**Biochemist:** How does an antibody grip a surface where acidic side chains sit among exposed hydrophobic ones? Covering the greasy parts risks stripping water from the charges, and this site on the YolD-like protein has both.

The target: MENQSWGTPKIEGRGMVKWQPFASLPEQFIGISEMINDLNKVPKPIVSEDMWEQIERGLIHSMQTHEEILISYYRDGLIHDMYINVQHIEPMLKTIYCTDAFGLNTEFKFDELINMY

The starting antibody Fv: VH: QVQLVQSGAEVKKPGASVKVSCKASGYNLTVYLFNWVRQAPGQGLEWMGLISFNSSETNYAQKLQGRVTMTTDTSTSTAYMELRSLRSDDTAVYYCAREDIIQGLAYWGQGTLVTVSS VL: DIQMTQSPSSLSASVGDRVTITCKASQNVKSIDGWYQQKPGKAPKRLIYSASLLASGVPSRFSGSGSGTEFTLTISNLQPEDFATYYCQQDSGSTYTFGQGTKLEIK

Folding the sequences together gives this model.
């Protein structure tokens, strides 16, 4: 039974229109989230030369051994922690290519890194 | 400890080429950029270019494009800079410097004097 | 290429003085790398990286600041060993550039 003959075109967006009455809710949540983030922002931490050496050694070690490492990074005024596996260090782009704990690709600029455990 | 040891001074005639070496001691050179910087007598520092030790990708100063070639030899941990069609104003001390991940040009070679005279 | 204009080109000062050296970039730089000291017959020595961070072994009387297009090196309480030539350098573009240098002489 080839159902192409029943002639009713697919009604695009009709079901989705009922479930998305307006975009205002996402915009409100985005605005609230941005306000909360602004309240929590901190200045970029100062990273000692010893910590930079430790970060450099840890990144190279992770790349060579495929071991997961825990890093802290500073982005958009906030400090974050993440487990990563370093796949490649590209000095021409000042970028570290990694996978996260779920195996998804992520990347960091050299100057975003502030700590390593 | 990281050390950069450069080849010795050279005297060249106009039109010749020179190849300066920079041997790095230490471990794991594959993630670093090696910069070449020269300084004519009584003048300031002039950046010549850089090479990625890992990929051999290069960026050259526009003024030197076409006359300079930078290479690496991973088996000997050595970076090279070759400058062709030498002129008297190429007389300078030539430095190599390792660019660390965040810390800039942290390690410098001792310099190599290249004198170009007729 | 991003040009770095360094001023002054030379400067005379006495031991104990405070001096300021300025670099201006021809366009905004995302990560100014820093400042280098050079004494006659020697390779340059890194003083400041990442605009304001002191390299290991550099006395705290050295400080760097600035962002965007204007960067300064300040030396407080000048010592006899501080009389040298100073260079700023940028590494934001695909090509790097040094300032033309500032010679700091004893008065």
């Amino acid at each position: 039974m080839e159902n192409q003959s029943w002639g009713t075109p697919k009604i695009e967006g009709r079901g989705m229109v009922k479930w998305q009455p307006f975009a205002s809710l996402p915009e409100q949540f985005i605005g609230i989230s941005e306000m909360i983030n602004d309240l929590n922002k901190v200045p970029k931490p100062i990273v000692s030369e010893d910590m930079w050496e430790q970060i450099e050694r840890g990144l190279i070690h992770s790349m060579q051994t495929h071991e997961e490492i825990l890093i802290s990074y500073y982005r958009d005024g906030l400090i974050h922690d993440m487990y990563i596996n370093v796949q490649h260090i590209e000095p021409m782009l000042k970028t570290i290519y990694c996978t996260d704990a779920f195996g998804l690709n992520t990347e960091f600029k050299f100057d975003e890194l502030i700590n390593m455990y | 400890q990281v050390q950069l040891v450069q080849s010795g001074a050279e005297v060249k005639k106009p039109g010749a080429s020179v190849k300066v070496s920079c041997k790095a001691s230490g471990y794991n050179l594959t993630v670093y950029l090696f910069n070449w910087v020269r300084q004519a007598p009584g003048q300031g520092l002039e950046w010549m270019g850089l090479i990625s030790f890992n990929s051999s990708e290069t960026n050259y100063a526009q003024k030197l494009q076409g006359r300079v070639t930078m290479t690496t030899d991973t088996s000997t941990s050595t970076a090279y800079m070759e400058l062709r069609s030498l002129r008297s104003d190429d007389t300078a001390v030539y430095y190599c410097a390792r660019e660390d991940i965040i810390q800039g040009l942290a390690y410098w070679g001792q310099g190599t004097l290249v004198t170009v005279s007729s | 290429d991003i040009q770095m204009t360094q001023s002054p080109s030379s400067l005379s000062a006495s031991v104990g003085d405070r001096v300021t050296i300025t670099c201006k970039a021809s366009q905004n730089v995302k990560s100014i790398d820093g400042w280098y000291q050079q004494k006659p017959g020697k390779a340059p020595k890194r003083l400041i990286y990442s605009a304001s961070l002191l390299a290991s072994g550099v006395p705290s009387r050295f400080s760097g600041s600035g962002s965007g297009t204007e960067f300064t090196l300040t030396i407080s309480n000048l010592q006899p060993e501080d009389f040298a030539t100073y260079y700023c350098q940028q590494d934001s573009g695909s090509t790097y550039t040094f300032g033309q240098g500032t010679k700091l002489e004893i008065k």

**Structural biologist:** None of these binders was made or assayed; structures and outcomes alike are predictions. Numbering is sequential along each chain. H: and L: mark the binder's heavy and light chains, and target residues have no prefix.

**Biochemist:** The first step makes H:D100Q and H:I102A in CDR-H3. The aspartate sits near E56, and the isoleucine rests against W52 and D111. What happens?

**Structural biologist:** Predicted binding is stronger, and both changes stay. H:Q100 hydrogen-bonds to E56, while H:A102 retains the W52 contact. Replacing a repelling charge with a neutral donor probably helps, though the alanine may contribute.

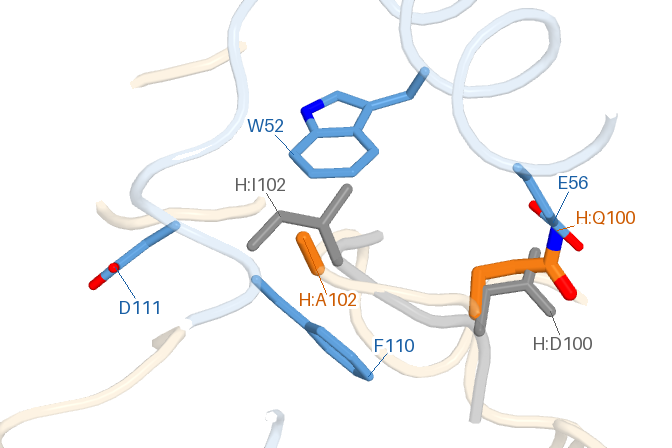
H:D100Q and H:I102A beside W52, E56, F110 and D111, with old side chains gray, new ones orange and target residues blue. Only one of the repeated predictions is pictured each time, with dashes for its possible hydrogen bonds; the text counts only contacts that most of the models share.

**Biochemist:** Next come H:S52H, H:I101L, H:Q103I and L:A55D. Beforehand, H:S52 touches M92, H:I101 meets W52 and F110, H:Q103 lies against W52, and L:A55 grazes E49.

**Structural biologist:** This is a better predicted binder and becomes the best design so far. H:H52 meets P91, and H:I103 covers E49 and W52. H:L101 nestles against E56, I89 and F110, with a backbone hydrogen bond to E56. Fuller hydrophobic packing may outweigh placing L:D55 near the like-charged E49 and losing the salt bridge from H:E99 to K94.

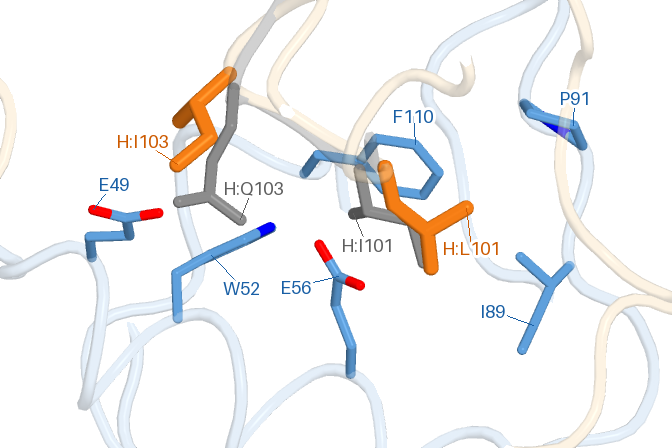
H:I101L and H:Q103I among E49, W52, E56, I89 and F110.

**Biochemist:** In CDR-H1, H:Y32 lies against E56 and I60 and hydrogen-bonds to E56. What does H:Y32F do?

**Structural biologist:** Predicted binding is about the same, so tyrosine stays. Phenylalanine loses the hydrogen bond but touches both residues, suggesting that the hydroxyl adds little.

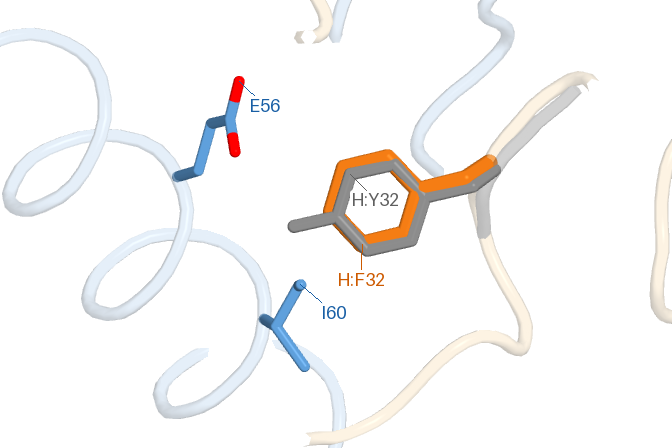
H:Y32F beside E56 and I60.

**Biochemist:** What about H:L50I, H:I103Q and L:S56G? H:L50 brushes M92, H:I103 covers E49 and W52, and L:S56 just reaches E49.

**Structural biologist:** The variant scores far below the best design so far and is dropped. H:I50 settles against M92 and L:G56 remains marginal, while H:Q103 keeps W52 but loses E49. I suspect the missing isoleucine, though this step cannot separate the changes.

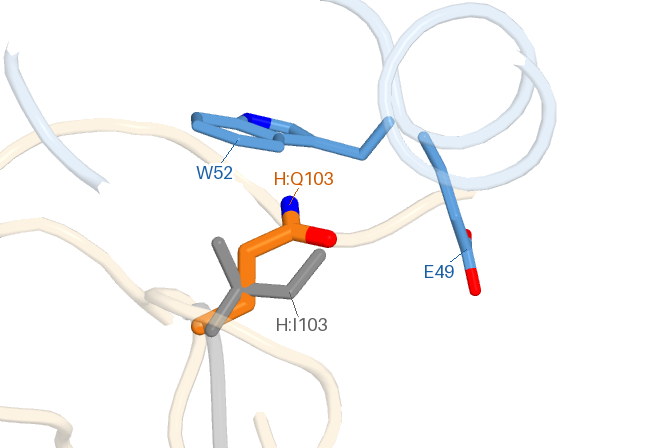
H:I103Q with E49 and W52.

**Biochemist:** Now H:Y27K, H:L101R and H:Y107H. Both tyrosines hydrogen-bond to E53, H:Y27 also leans on R57, and the leucine sits among E56, I89 and F110.

**Structural biologist:** Predicted binding is much weaker, and the set is discarded. No reliable pose emerges, so the new contacts are unknown. Burying arginine's charge beside I89 and F110 could be costly, as could losing the tyrosines.

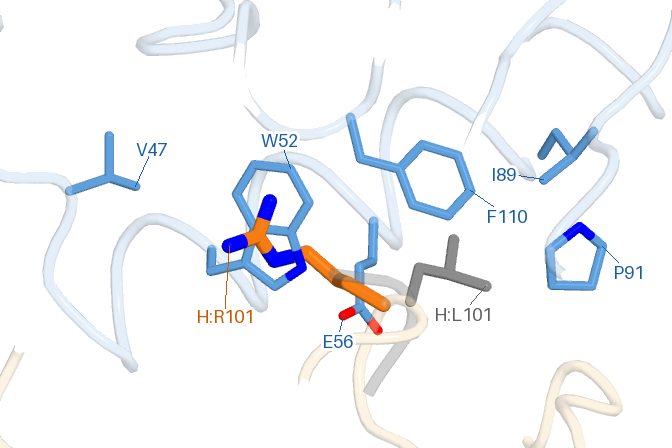
H:L101R laid onto the earlier design's pose, near W52, E56, I89 and F110.

**Biochemist:** H:T58 in CDR-H2 only skims M92. How does H:T58S fare?

**Structural biologist:** The predicted effect is neutral, and threonine remains. Serine skims M92 too, so the methyl group seems unimportant.

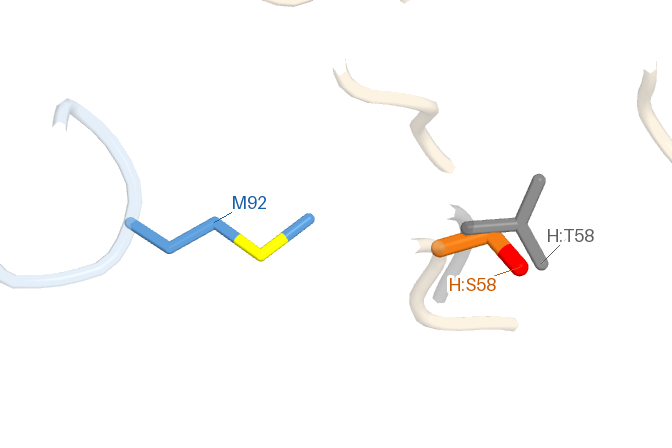
H:T58S near M92.

**Biochemist:** Take H:L29V, H:Q100S and L:D91E. H:L29 has no lasting target contact, H:Q100 now hydrogen-bonds to E53, and L:D91 has a backbone hydrogen bond with K94.

**Structural biologist:** That scores about level, and nothing is kept. L:E91 and H:E99 form salt bridges with K94, but H:S100 loses the E53 bond and hardly reaches E56. Gains and losses may cancel.

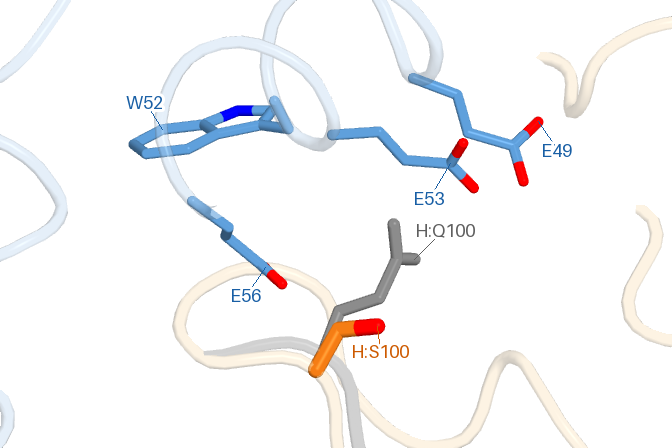
H:Q100S among E49, W52, E53 and E56.

**Biochemist:** And L:D91E alone, starting from that same backbone bond between CDR-L3 and K94?

**Structural biologist:** The predicted effect is positive, and the change is adopted. Glutamate makes a salt bridge with K94, probably because its extra methylene brings the charge within reach. That suggests the heavy-chain changes offset it in the previous step.

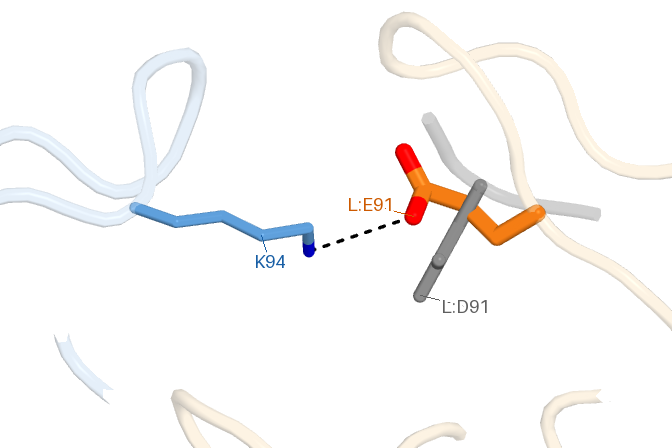
L:D91E beside K94.

**Biochemist:** What does H:I103Q do by itself, replacing the isoleucine that lies across E49 and W52?

**Structural biologist:** It gives a far poorer predicted binder, so isoleucine stays. Glutamine touches only W52. H:Q100 loses packing and L:S56 loses a hydrogen bond to E49, although L:R46 gains a salt bridge there. This isolates the position, where a branched hydrophobic side chain seems to seat its neighbours too.

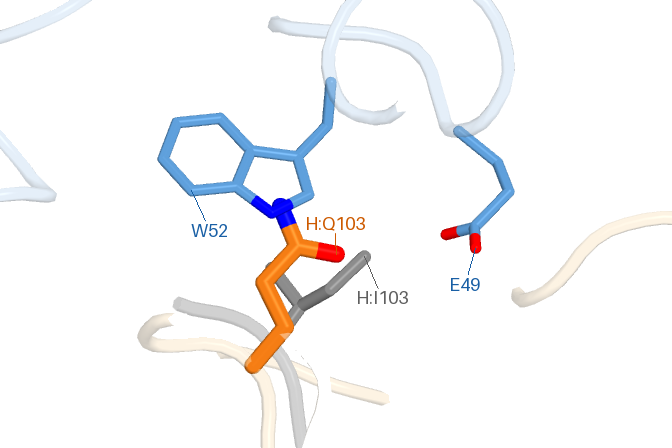
H:I103Q next to E49 and W52.

**Biochemist:** Consider H:Y27P, H:L33W and L:S94T. The tyrosine rests on R57 and I60, the leucine on P91 and M92, and the serine hydrogen-bonds to the M92 backbone.

**Structural biologist:** The predicted effect is strongly negative, and all are rejected. Without a trustworthy pose, I can only speculate that proline distorts CDR-H1 or that rigid tryptophan crowds the target's loop.

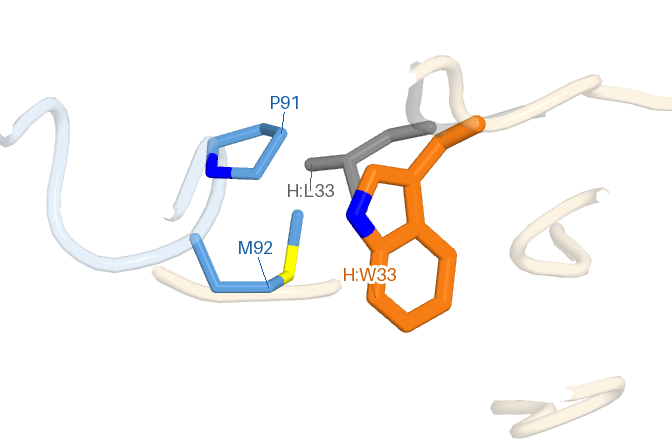
H:L33W with P91 and M92.

**Biochemist:** Suppose H:Y32F comes with L:Y49N. H:Y32 bonds to E56 and touches I60. The framework residue L:Y49 lies against E49 and hydrogen-bonds to the backbone of V47 and E49.

**Structural biologist:** Predicted binding hardly moves, and both tyrosines stay. H:F32 contacts E56 and I60, while L:N49 scarcely reaches E49. New salt bridges, H:R98 to E56 and L:R46 to E49, may compensate for the lost hydrogen bonds.

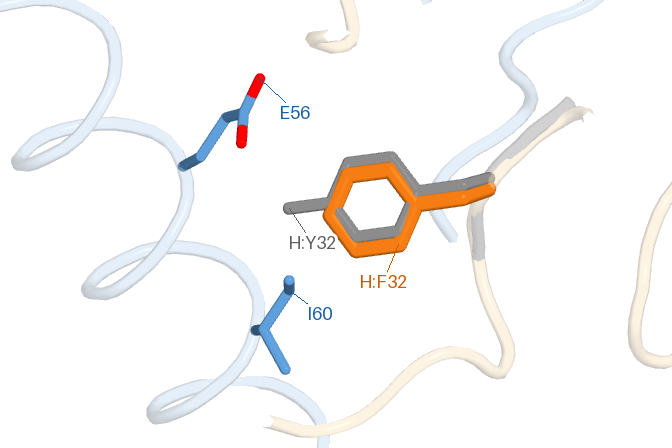
H:Y32F near E56 and I60.

**Biochemist:** Then H:Y27L, H:L33R and H:E57Y? H:Y27 meets R57 and I60, H:L33 covers P91 and M92, and H:E57 touches M92 near the like-charged E90.

**Structural biologist:** It is a comparable predicted binder and is not retained. H:L27 loses steady contact and H:Y57 only brushes M92. H:R33 still covers P91 and M92, but brings positive charge near K94. Relief of the E90 repulsion may balance those costs.

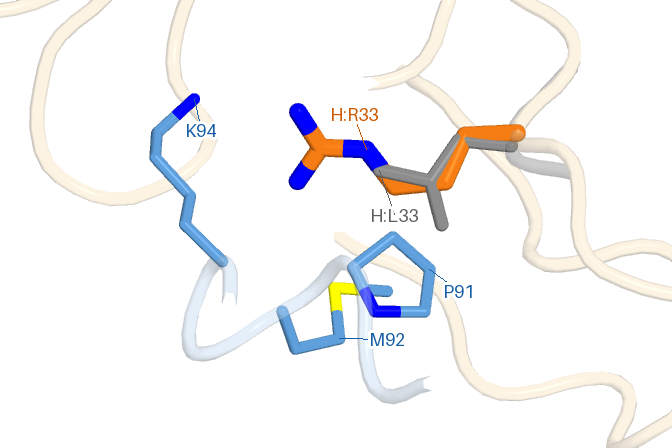
H:L33R beside P91, M92 and K94.

**Biochemist:** Another step combines H:L33G, H:Q100K and L:Y49H. H:L33 sits on P91 and M92. H:Q100 bonds to E49 and E53 and touches E56, and L:Y49 holds the backbone of V47 and E49.

**Structural biologist:** This scores far below the best design so far and is set aside. The pose is too uncertain to explain why. Lysine might seem suited to those glutamates, but glycine removes a packing side chain and may loosen CDR-H1.

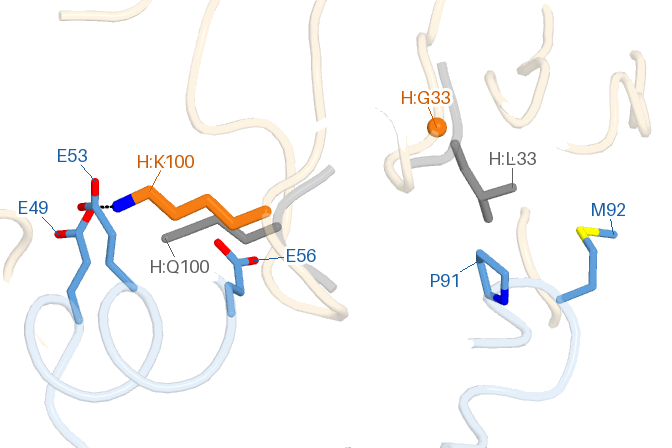
H:Q100K and H:L33G with E49, E53, E56, P91 and M92.

**Biochemist:** What of H:N28A, H:Q100S, L:S31K and L:L53V? H:N28 touches I60, H:Q100 bonds to E49 and E53, L:S31 has no stable contact, and L:L53 meets I46.

**Structural biologist:** Predicted binding is essentially unchanged, so none carries forward. H:A28 and L:V53 keep their partners, and L:K31 finds none. H:S100 loses the hydrogen bonds, perhaps offset by salt bridges from H:R98 to E56 and H:E99 to K94.

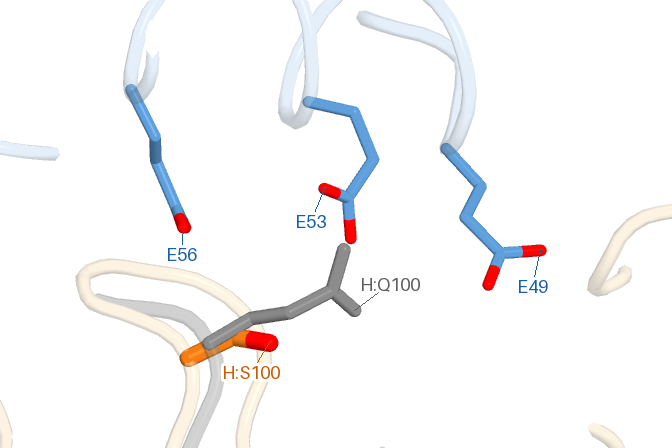
H:Q100S near E49, E53 and E56.

**Biochemist:** How about L:L53V, L:S94N and L:T95I? The leucine contacts I46, the serine bonds to the M92 backbone, and the threonine has no consistent target partner.

**Structural biologist:** Together they score above the best design so far and are kept. L:V53 still meets I46, and L:I95 makes no steady contact. L:N94 preserves the backbone bond and adds packing against M92, while L:Y49 gains contact with W52. That packing may explain the gain, but no single change can claim it.

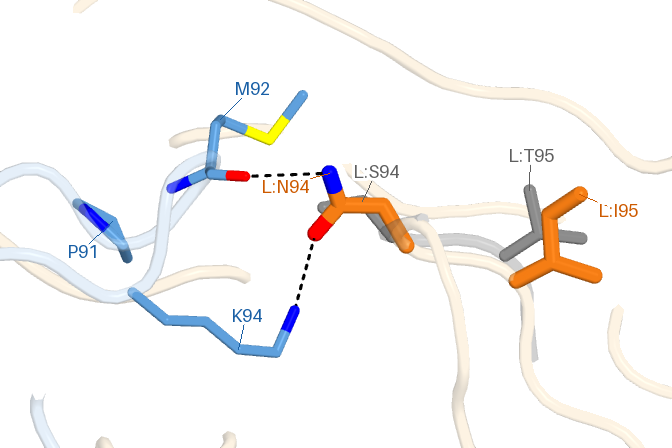
L:S94N and L:T95I with P91, M92 and K94.

**Biochemist:** H:F53 in CDR-H2 makes no persistent contact with the target. Does H:F53M matter?

**Structural biologist:** The predicted effect is negligible, and phenylalanine stays. Methionine does not engage the target either, which is probably why.

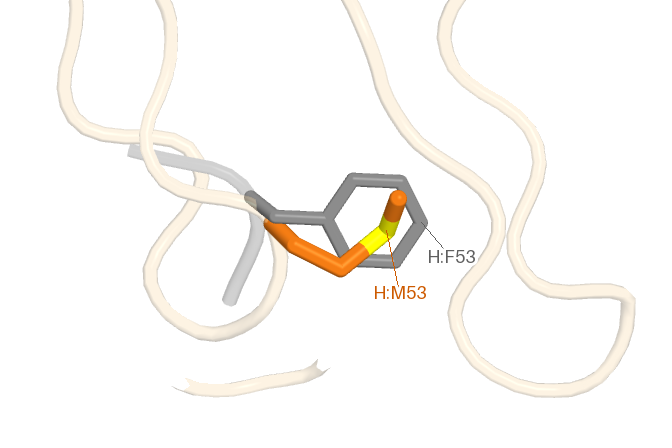
H:F53M, with no target residue close enough to draw.

**Biochemist:** Now H:V31L, H:I103V, H:Y107F and L:V53L. H:V31 touches I60 and I89, H:I103 covers E49 and W52, H:Y107 bonds to E53, and L:V53 meets I46.

**Structural biologist:** Predicted binding is far weaker, and the changes are dropped. H:L31 trades I89 for M63, H:V103 only grazes W52, and H:F107 cannot make the E53 bond, while L:L53 keeps I46. Shortening H:I103 is a plausible cause, given its sensitivity to glutamine, but the others may share the cost.

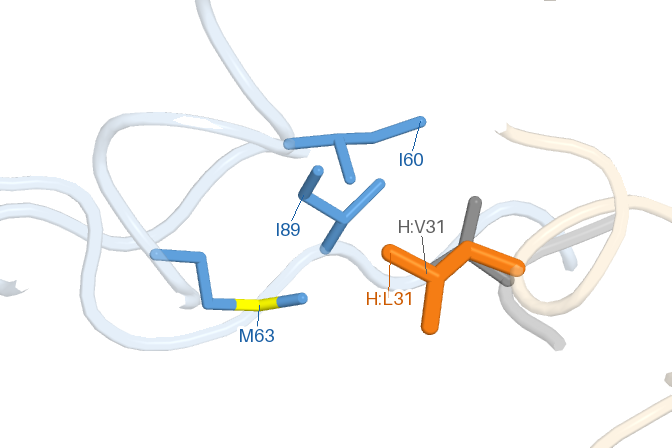
H:V31L among I60, M63 and I89.

**Biochemist:** Which design comes out best overall?

**Structural biologist:** The one carrying H:S52H, H:D100Q, H:I101L, H:I102A, H:Q103I, L:L53V, L:A55D, L:D91E, L:S94N and L:T95I. It is a far better predicted binder than the start, with a confidently modelled interface.

Its sequence: VH: QVQLVQSGAEVKKPGASVKVSCKASGYNLTVYLFNWVRQAPGQGLEWMGLIHFNSSETNYAQKLQGRVTMTTDTSTSTAYMELRSLRSDDTAVYYCAREQLAIGLAYWGQGTLVTVSS VL: DIQMTQSPSSLSASVGDRVTITCKASQNVKSIDGWYQQKPGKAPKRLIYSASVLDSGVPSRFSGSGSGTEFTLTISNLQPEDFATYYCQQESGNIYTFGQGTKLEIK

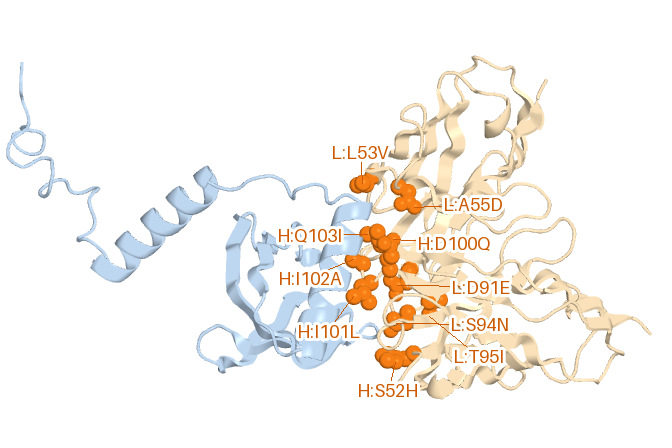
The whole final complex, with the target pale blue, the binder pale orange and side chains that differ from the start as orange spheres.

**Biochemist:** So what does this target want from a binder?

**Structural biologist:** The predictions favor a hydrophobic CDR-H3 against W52, I89 and F110. Isoleucine at H:103 has the clearest support, while leucine at H:101 and alanine at H:102 arrive only alongside other changes. Around that core, they favor polar partners that reach the target's charges: glutamate at L:91 for K94, supported on its own, and probably a neutral donor rather than an acid at H:100, among E49, E53 and E56. The modelled interface also uses an aromatic ring at H:32 against E56 and I60, valine at H:31 against I60 and I89, and H:L33 and L:N94 on the loop bearing M92.

Above all, they argue against glutamine at H:103. Valine there, arginine at H:101, glycine or tryptophan at H:33, and proline or lysine at H:27 also warrant caution, as does replacing H:Y107, though each appears only in combination. An added salt bridge is no guarantee either, since several accompany unchanged or weaker predicted binding when packing or hydrogen bonds are lost elsewhere.